Side-chain swaps in a minibinder against sorbitol dehydrogenase

Target, sorbitol dehydrogenase from Eubacteriales: MKAVVLKTDNQIHYMDAPKPALRHGEVLVQVKACGICGSDIRYLEGENPWSQQTLGYVTQNPDNMILGHEFAGEVVEVKDKKDEYLLGKKVGVIVYNTCKSCEFCRTGRMNLCKNTKHIGHGAGWGEMEFYPGGMAEYCQVWSDHVYPFENSTFEEVSTLDFVAVGLAAVSKIKKVFAEDAVIIGTGPVGLSIIQLLKLKGARRVYCVDILDYAFEVAKEVGADGVFNSTEADVVPEILDRTDGLGAAMVFDTVGTEETQKMALAVCKGEGTVVNLVCNTTKVQYQLKDFSSERSIVSVANASDDLFYDCLKMLEAGRLNVKPLITDVLPLEKALEGFERLMNREETGAIKVILKP

Starting binder, 78 residues: SSFYSMSSPVTIAAQKLIRAGRRARDGGEEESREFERVYREELGRLSPEERARLIQLLRIVAGNNEVARALLRLVEAD

Structure prediction before any mutation:
Amino acid sequence: MKAVVLKTDNQIHYMDAPKPALRHGEVLVQVKACGICGSDIRYLEGENPWSQQTLGYVTQNPDNMILGHEFAGEVVEVKDKKDEYLLGKKVGVIVYNTCKSCEFCRTGRMNLCKNTKHIGHGAGWGEMEFYPGGMAEYCQVWSDHVYPFENSTFEEVSTLDFVAVGLAAVSKIKKVFAEDAVIIGTGPVGLSIIQLLKLKGARRVYCVDILDYAFEVAKEVGADGVFNSTEADVVPEILDRTDGLGAAMVFDTVGTEETQKMALAVCKGEGTVVNLVCNTTKVQYQLKDFSSERSIVSVANASDDLFYDCLKMLEAGRLNVKPLITDVLPLEKALEGFERLMNREETGAIKVILKP
Amino acid sequence: SSFYSMSSPVTIAAQKLIRAGRRARDGGEEESREFERVYREELGRLSPEERARLIQLLRIVAGNNEVARALLRLVEAD
Repeated sequence: MKAVVLKTDNQIHYMDAPKPALRHGEVLVQVKACGICGSDIRYLEGENPWSQQTLGYVTQNPDNMILGHEFAGEVVEVKDKKDEYLLGKKVGVIVYNTCKSCEFCRTGRMNLCKNTKHIGHGAGWGEMEFYPGGMAEYCQVWSDHVYPFENSTFEEVSTLDFVAVGLAAVSKIKKVFAEDAVIIGTGPVGLSIIQLLKLKGARRVYCVDILDYAFEVAKEVGADGVFNSTEADVVPEILDRTDGLGAAMVFDTVGTEETQKMALAVCKGEGTVVNLVCNTTKVQYQLKDFSSERSIVSVANASDDLFYDCLKMLEAGRLNVKPLITDVLPLEKALEGFERLMNREETGAIKVILKP
Repeated sequence: SSFYSMSSPVTIAAQKLIRAGRRARDGGEEESREFERVYREELGRLSPEERARLIQLLRIVAGNNEVARALLRLVEAD
């Protein structure tokens, strides 16, 4: 089969890989759409976002890693008789599986498991000739991690991997109704958070970025204001629009020292900064930066229930992900897709979908 | 589903440098001074290992981007 494979030179190769052979508990998905994520770019630089989030340190990437963890497709083969009802179904995919035995798994907090296997990350599989990923014609998936759908496109359903992360971030906030929010970063996750906050009854949602290419999309999906932080001091602008107090919730999808400090500066008393970013960035805080009971919390993955909730809302027409999909390319043009995302100010790229 | 950070220090540096470089290409002396400021700041924040990763990412873009090609030459000469 054709696949996009990361080699130990940190370059992607559009090459032949073995078609997956199923094990018990697996189905074969014929991939119909696979998105490119910012973490795929981090794998190309030789970093490992999975190990930082899961283990708390950076590990070396394996050879023959098929990329892609934002995908949907059709079930074309099953291993077990109990799964035969899935044959021919269009499915969304939850791309990680857990140990099922640790405290977090046993208490329904599977997103915190330290012993995971990840499709598209080359992670937790032990030694393999090729590591499974969605940037291929076919991918094996656990039969209990495929979610049938009927009314949405494959491209739309492929976005739910990051939309569910947005919902996990918003779910850290006890009270969204009638409160103001700031979202730092207008990438796919930030744009998803706008819609989810509005569905939960947020009063005003403001977005901040150093690039403005996605600001019209941000407004289209419900942003009440957009600010380019290279062109204005955002802190006074936000305070002016939040009764002089700041926002009750601030979402940092960028994860720099500047954005972490900005997040606290626009956060009101008793407010919460939600950090969506796990990287090696160092941030120096003063203890006064947390004055008036300000908090920072983090987000790790999305649990299966949040993915399914997003699928139900998408299928009901309550989520609008079409404006986020700016580019659709054949799988063999994966490198062009990466280039467009690296050059998004010129290309306008938000989400690039690859079609095998 | 969300083990990934949306960005890294290296991807952010690349985006800032390409943006400032494009504006310097299309602008005047003010944009050229801004590029020099951004270049010093972003390269000054990166470790030697992170600079090597920046070079790797710029090579990916340089095939179809004159600004990235020029940046790659500057960073490699530095």

The site includes helical target residues around R42 and E45, another helical stretch from E339 to E346, and loops bearing L211, T230, T256 and N279. The binder meets it mainly through its N-terminal loop and helices 1 and 3. Every statement about binding comes from a prediction of the interface, so structures and outcomes are computed, not measured. Each design is made from the best design so far and compared with it.

Design 1. Computationally, the binder carrying M to E at position 6, A to P at position 14 and R to A at position 25 binds far less favorably than the start. No reliable pose emerges. Binder A14 sits in helix 1, just brushing target M342, and proline may disrupt that helix, though its effect is not isolated.

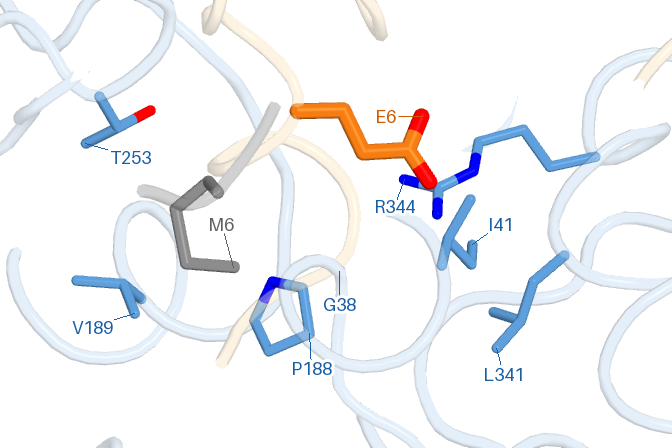
M to E at position 6, overlaid on the earlier pose, with the old side chain gray, the new one orange and target residues including G38, I41 and R344 blue. Dashes in these pictures mark polar contacts in a single prediction; only those that persist from model to model count as bonds in the text.

Design 2. With S to D at position 5 and R to N at position 53 applied, binding is expected to be reduced. Beforehand, binder S5 rests on target V277, and binder R53, in helix 3, lies against target E45 and E47. The variant cannot be placed with confidence, but removing a positive charge beside these glutamates is a plausible cost.

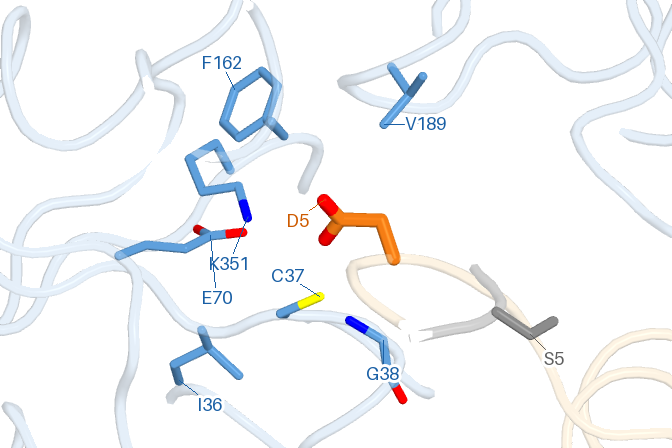
S to D at position 5, overlaid on the earlier pose, with target C37, G38 and E70.

Design 3. With K to R at position 16 and Q to H at position 56 introduced, predicted affinity rises sharply. In helix 1, the lysine only grazes target I210, whereas the arginine forms a salt bridge with target E258. In helix 3, histidine keeps glutamine's hydrogen bond to the target N10 backbone, adds one to the L44 backbone and packs against N10 and E45. Either swap could drive the gain, and both are carried forward.

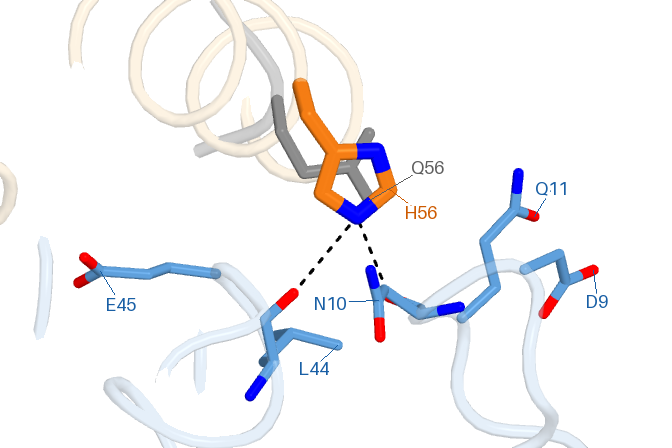
Q to H at position 56, with target N10, L44 and E45.

Design 4. The binder carrying P to S at position 9 is computed to bind far less favorably than the best design so far. The proline, early in helix 1, lightly touches target N279, T280 and T281. Serine holds no stable contact, and binder M6 comes off target I41. The rigid ring may matter for setting the junction of loop and helix.

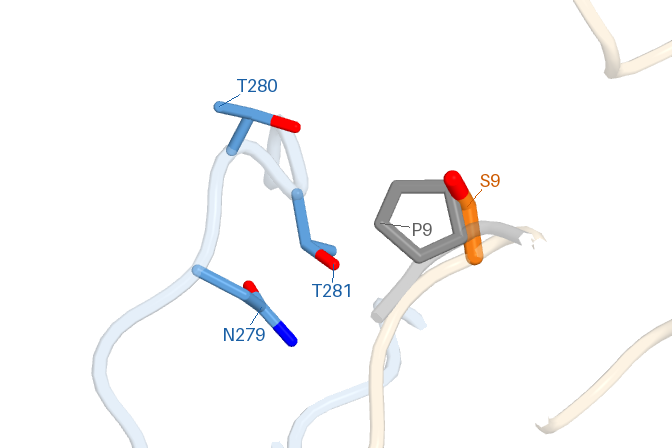
P to S at position 9, with target N279, T280 and T281.

Design 5. With T to L at position 11 and R to Y at position 22 applied, modelled binding is reduced. Leucine turns a light helix 1 contact into packing against target I41, R42 and M342. Tyrosine hydrogen-bonds to target N343 but gives up arginine's salt bridge with target E345. The lost charge pair may outweigh the added packing, although the swaps are not separated.

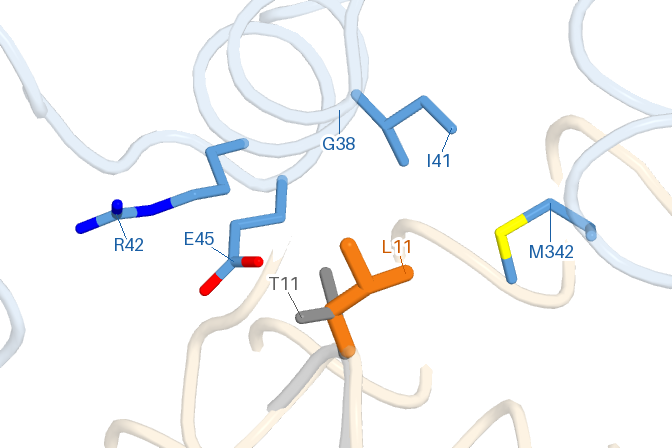
T to L at position 11, with target I41, R42 and M342.

Design 6. With R to Q at position 53 introduced, predicted affinity falls steeply. Both side chains lie against target E45, while elsewhere binder R19 loses its hydrogen bond to the target I210 backbone. The local contacts do not explain so large a drop; one inference is that this acidic patch prefers a positive neighbor.

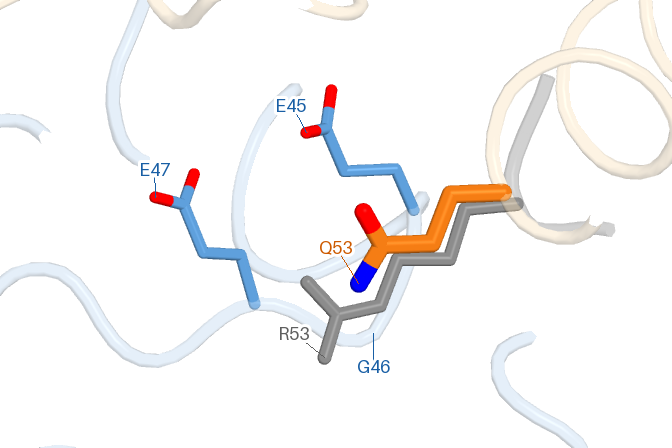
R to Q at position 53, with target E45, G46 and E47.

Design 7. Computationally, the binder carrying M to D at position 6, Q to E at position 15 and I to L at position 18 binds more favorably. In the binder's loop, methionine packs against target G38, I41 and R344; aspartate instead meets S39 and forms a salt bridge with R42. Binder positions 15 and 18 make only glancing contacts before and after. The pose also shifts, bringing binder Y4 onto target R344 and binder S5 onto target V189, so no single swap earns the credit. All three are kept.

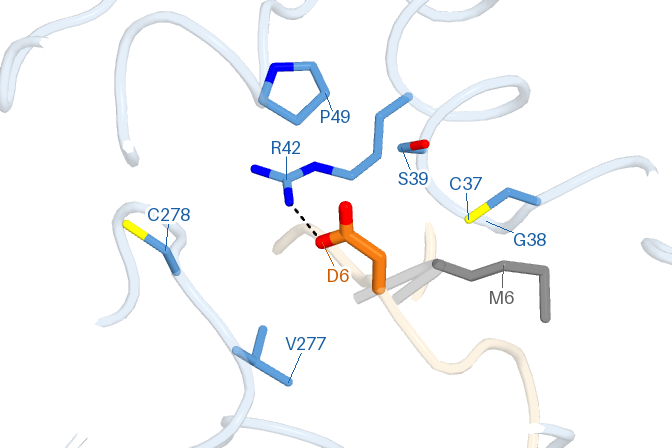
M to D at position 6, with target G38, S39 and R42.

Design 8. With N to D at position 64 applied, binding is expected to be enhanced. The asparagine, in the loop after helix 3, hydrogen-bonds to target E339, while aspartate has no steady partner. However, binder I60 gains packing against target Q11, and binder N65 gains a hydrogen bond to target N343. The benefit seems indirect, perhaps a resettling of the loop as aspartate avoids the like-charged glutamate. The swap is kept.

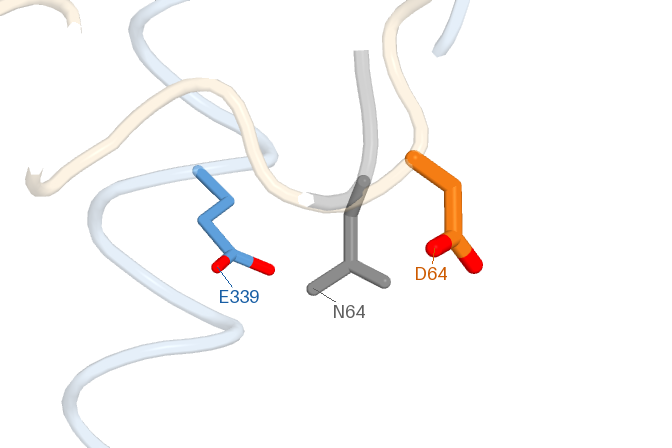
N to D at position 64, with target E339.

Design 9. With S to A at position 5, R to L at position 16 and V to Q at position 61 introduced, computed affinity falls. Alanine gains packing against target V189 and T253, but leucine loses the salt bridge to target E258, and glutamine keeps valine's contact with target M342 while losing E339. Binder L57 and I60 also shed contacts, and binder D64 comes close to the like charge of target E339. Any of these costs could contribute.

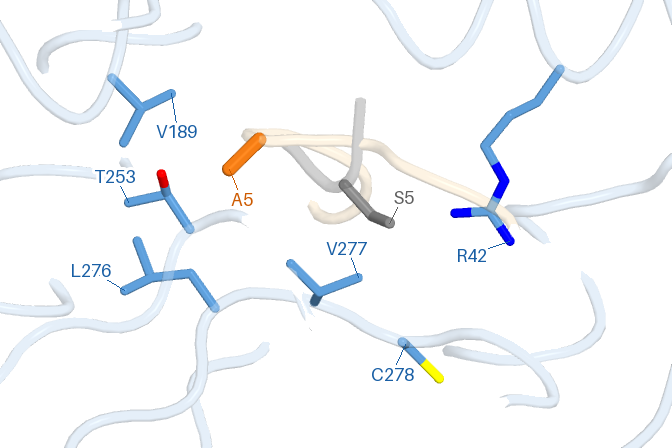
S to A at position 5, with target V189, T253 and V277.

Design 10. The binder carrying S to K at position 5 and L to M at position 57 is predicted to bind far less favorably. Lysine reaches target V189. In helix 3, leucine fits against target I41, L44, E45 and M342, whereas methionine retains only E45 and M342. A branched side chain may fill this patch better, though the lysine could also be responsible.

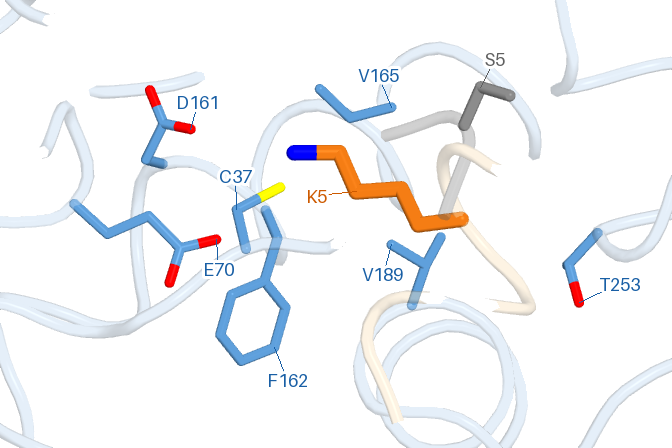
S to K at position 5, with target E70, D161 and V189.

Design 11. With R to I at position 19 applied, modelled binding is reduced. The helix 1 arginine lies along target I210, L211 and T230, hydrogen-bonding to T230 and the I210 backbone. Isoleucine keeps only the L211 contact, and binder E15, L57 and V61 lose some packing. These target loops appear to reward both reach and hydrogen-bond donors.

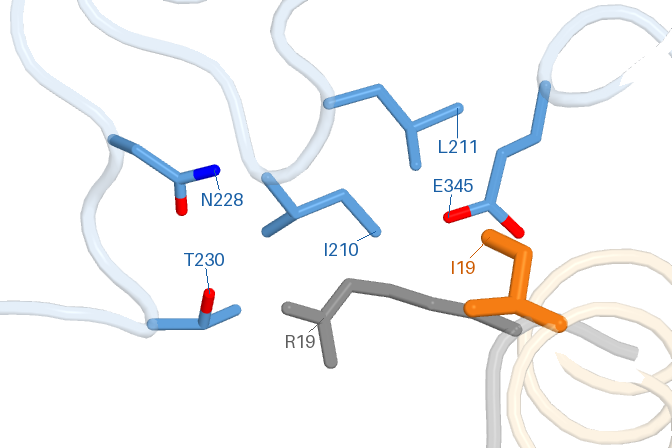
R to I at position 19, with target I210, L211 and T230.

Design 12. With L to M at position 18, R to T at position 19 and R to M at position 22 introduced, predicted affinity falls sharply. Position 18 stays marginal, and threonine loses arginine's hydrogen bonds to target I210 and T230. Binder M22 still lies against target E345 and E346 but cannot form a salt bridge. The links from binder R16 to target E258 and binder N65 to target N343 also go, suggesting that packing does not replace polar contacts here.

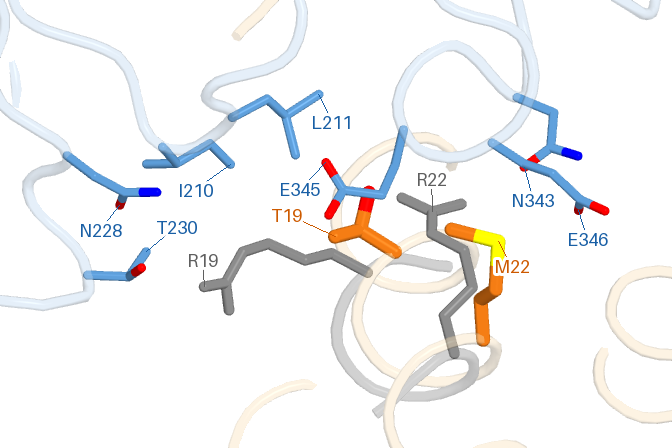
R to T at position 19 and R to M at position 22, with target L211, T230, E345 and E346.

Design 13. Computationally, the binder carrying R to Q at position 16 and N to I at position 65 binds far less favorably. Glutamine merely skims target I210, leaving the E258 salt bridge behind, and isoleucine cannot supply asparagine's hydrogen bond to target N343. Each swap removes a polar link, and their shares of the loss are unknown.

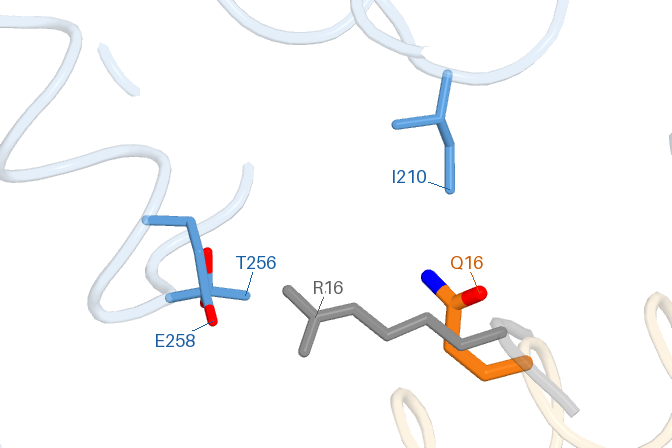
R to Q at position 16, with target I210, T256 and E258.

Design 14. With Y to W at position 4 and R to L at position 53 applied, binding is expected to be greatly reduced. Binder Y4 has no persistent contact beforehand, and the variant gives no dependable pose to interpret. The result fits the earlier declines on removing binder R53 from beside target E45, but the bulkier tryptophan may contribute.

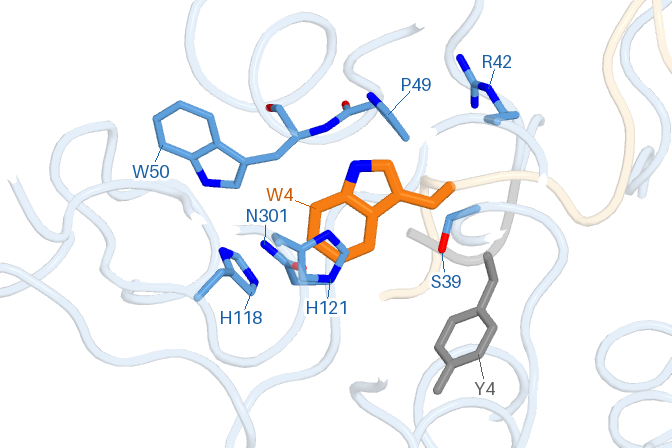
Y to W at position 4, with target S39, R42 and W50.

Design 15. With D to S at position 6, A to P at position 14 and H to R at position 56 introduced, computed affinity falls a long way. The pose is too uncertain to assign new contacts. As in design 1, proline may distort helix 1, and replacing binder H56 also risks its hydrogen bonds to the target backbone at N10 and L44.

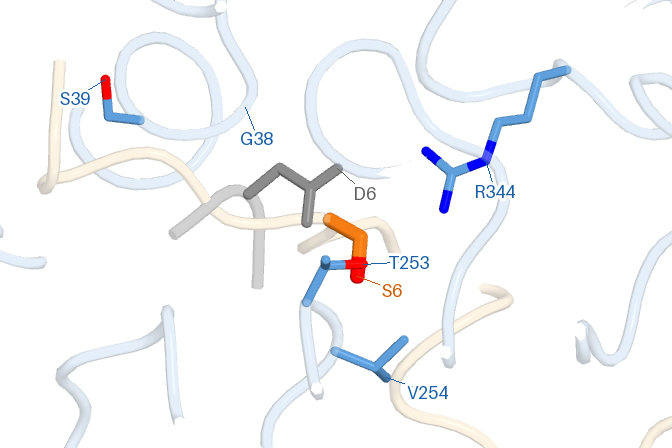
D to S at position 6, with target G38, S39 and R344.

Design 16. The binder carrying P to N at position 9, R to L at position 16 and I to M at position 60 is modelled as binding far less favorably. Asparagine trades proline's packing against target N279 for a hydrogen bond to T281. Leucine rests on target I210 without the E258 salt bridge, and methionine keeps target L44 but loses Q11. The decline agrees with earlier swaps away from binder P9 and R16, without isolating either.

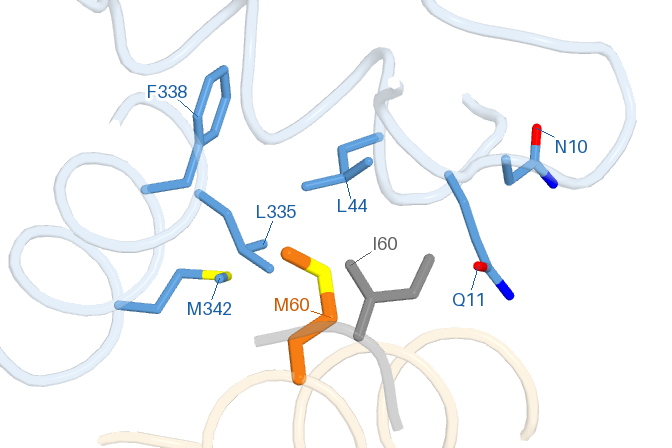
I to M at position 60, with target Q11, L44 and M342.

Design 17. With I to F at position 12 applied, predicted binding is greatly reduced. Phenylalanine keeps this helix 1 contact with target T256 and adds V254. However, binder S7 loses its backbone hydrogen bond to target R42, and binder R16 loses its salt bridge with target E258. The larger ring probably displaces its neighbors from their partners.

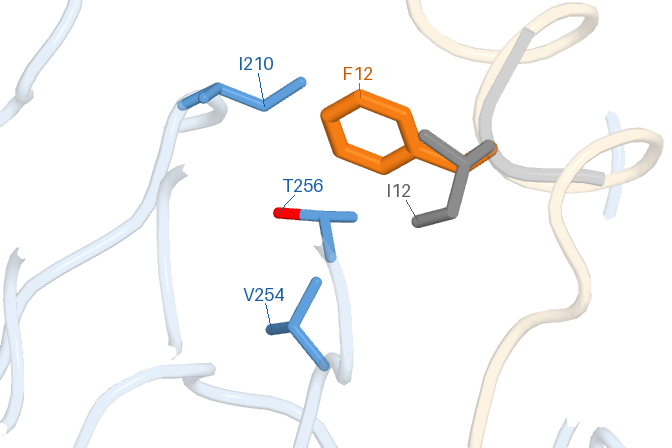
I to F at position 12, with target I210, V254 and T256.

The best design overall is design 8, predicted to bind far better than the start, with a confidently modelled interface. It carries R16 and H56 from design 3, D6, E15 and L18 from design 7, and its own D64.

Final binder: SSFYSDSSPVTIAAERLLRAGRRARDGGEEESREFERVYREELGRLSPEERARLIHLLRIVAGDNEVARALLRLVEAD

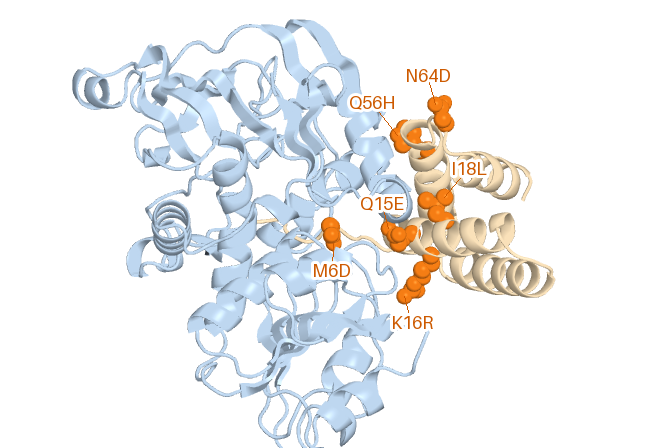
The final complex, with the target pale blue, the binder pale orange and side chains that differ from the start as orange spheres.

The predictions favor a binder that presents arginines to this target's glutamates. In helix 1, binder R16 pairs with target E258 and binder R22 with target E345. Binder R23 and R25 also bridge to target E345 and E346, respectively, though none of these four is tested alone. Single swaps support binder R53 beside target E45, and binder R19 as a long hydrogen-bond donor to target I210 and T230.

In helix 3, the favored arrangement has binder H56 bonding to the target backbone at N10 and L44. Branched hydrophobic side chains at binder positions 57, 60 and 61 cover the patch around target I41, L44 and M342. In the following loop, the predictions prefer aspartate to asparagine at position 64, with binder N65 bonding to target N343. Near the N-terminus they favor proline at 9 and isoleucine at 12. Acidic side chains at 6 and 15 are supported only as part of a group; in the final model, binder D6 lies against target G38 without its earlier salt bridge, and binder E15 pairs with target R344.

The predictions disfavor neutral replacements for the arginines at 16, 19, 22 and 53, phenylalanine at 12, serine at 9 and, probably, proline within helix 1 at 14. Extra packing tends to be a poor trade when it costs a salt bridge.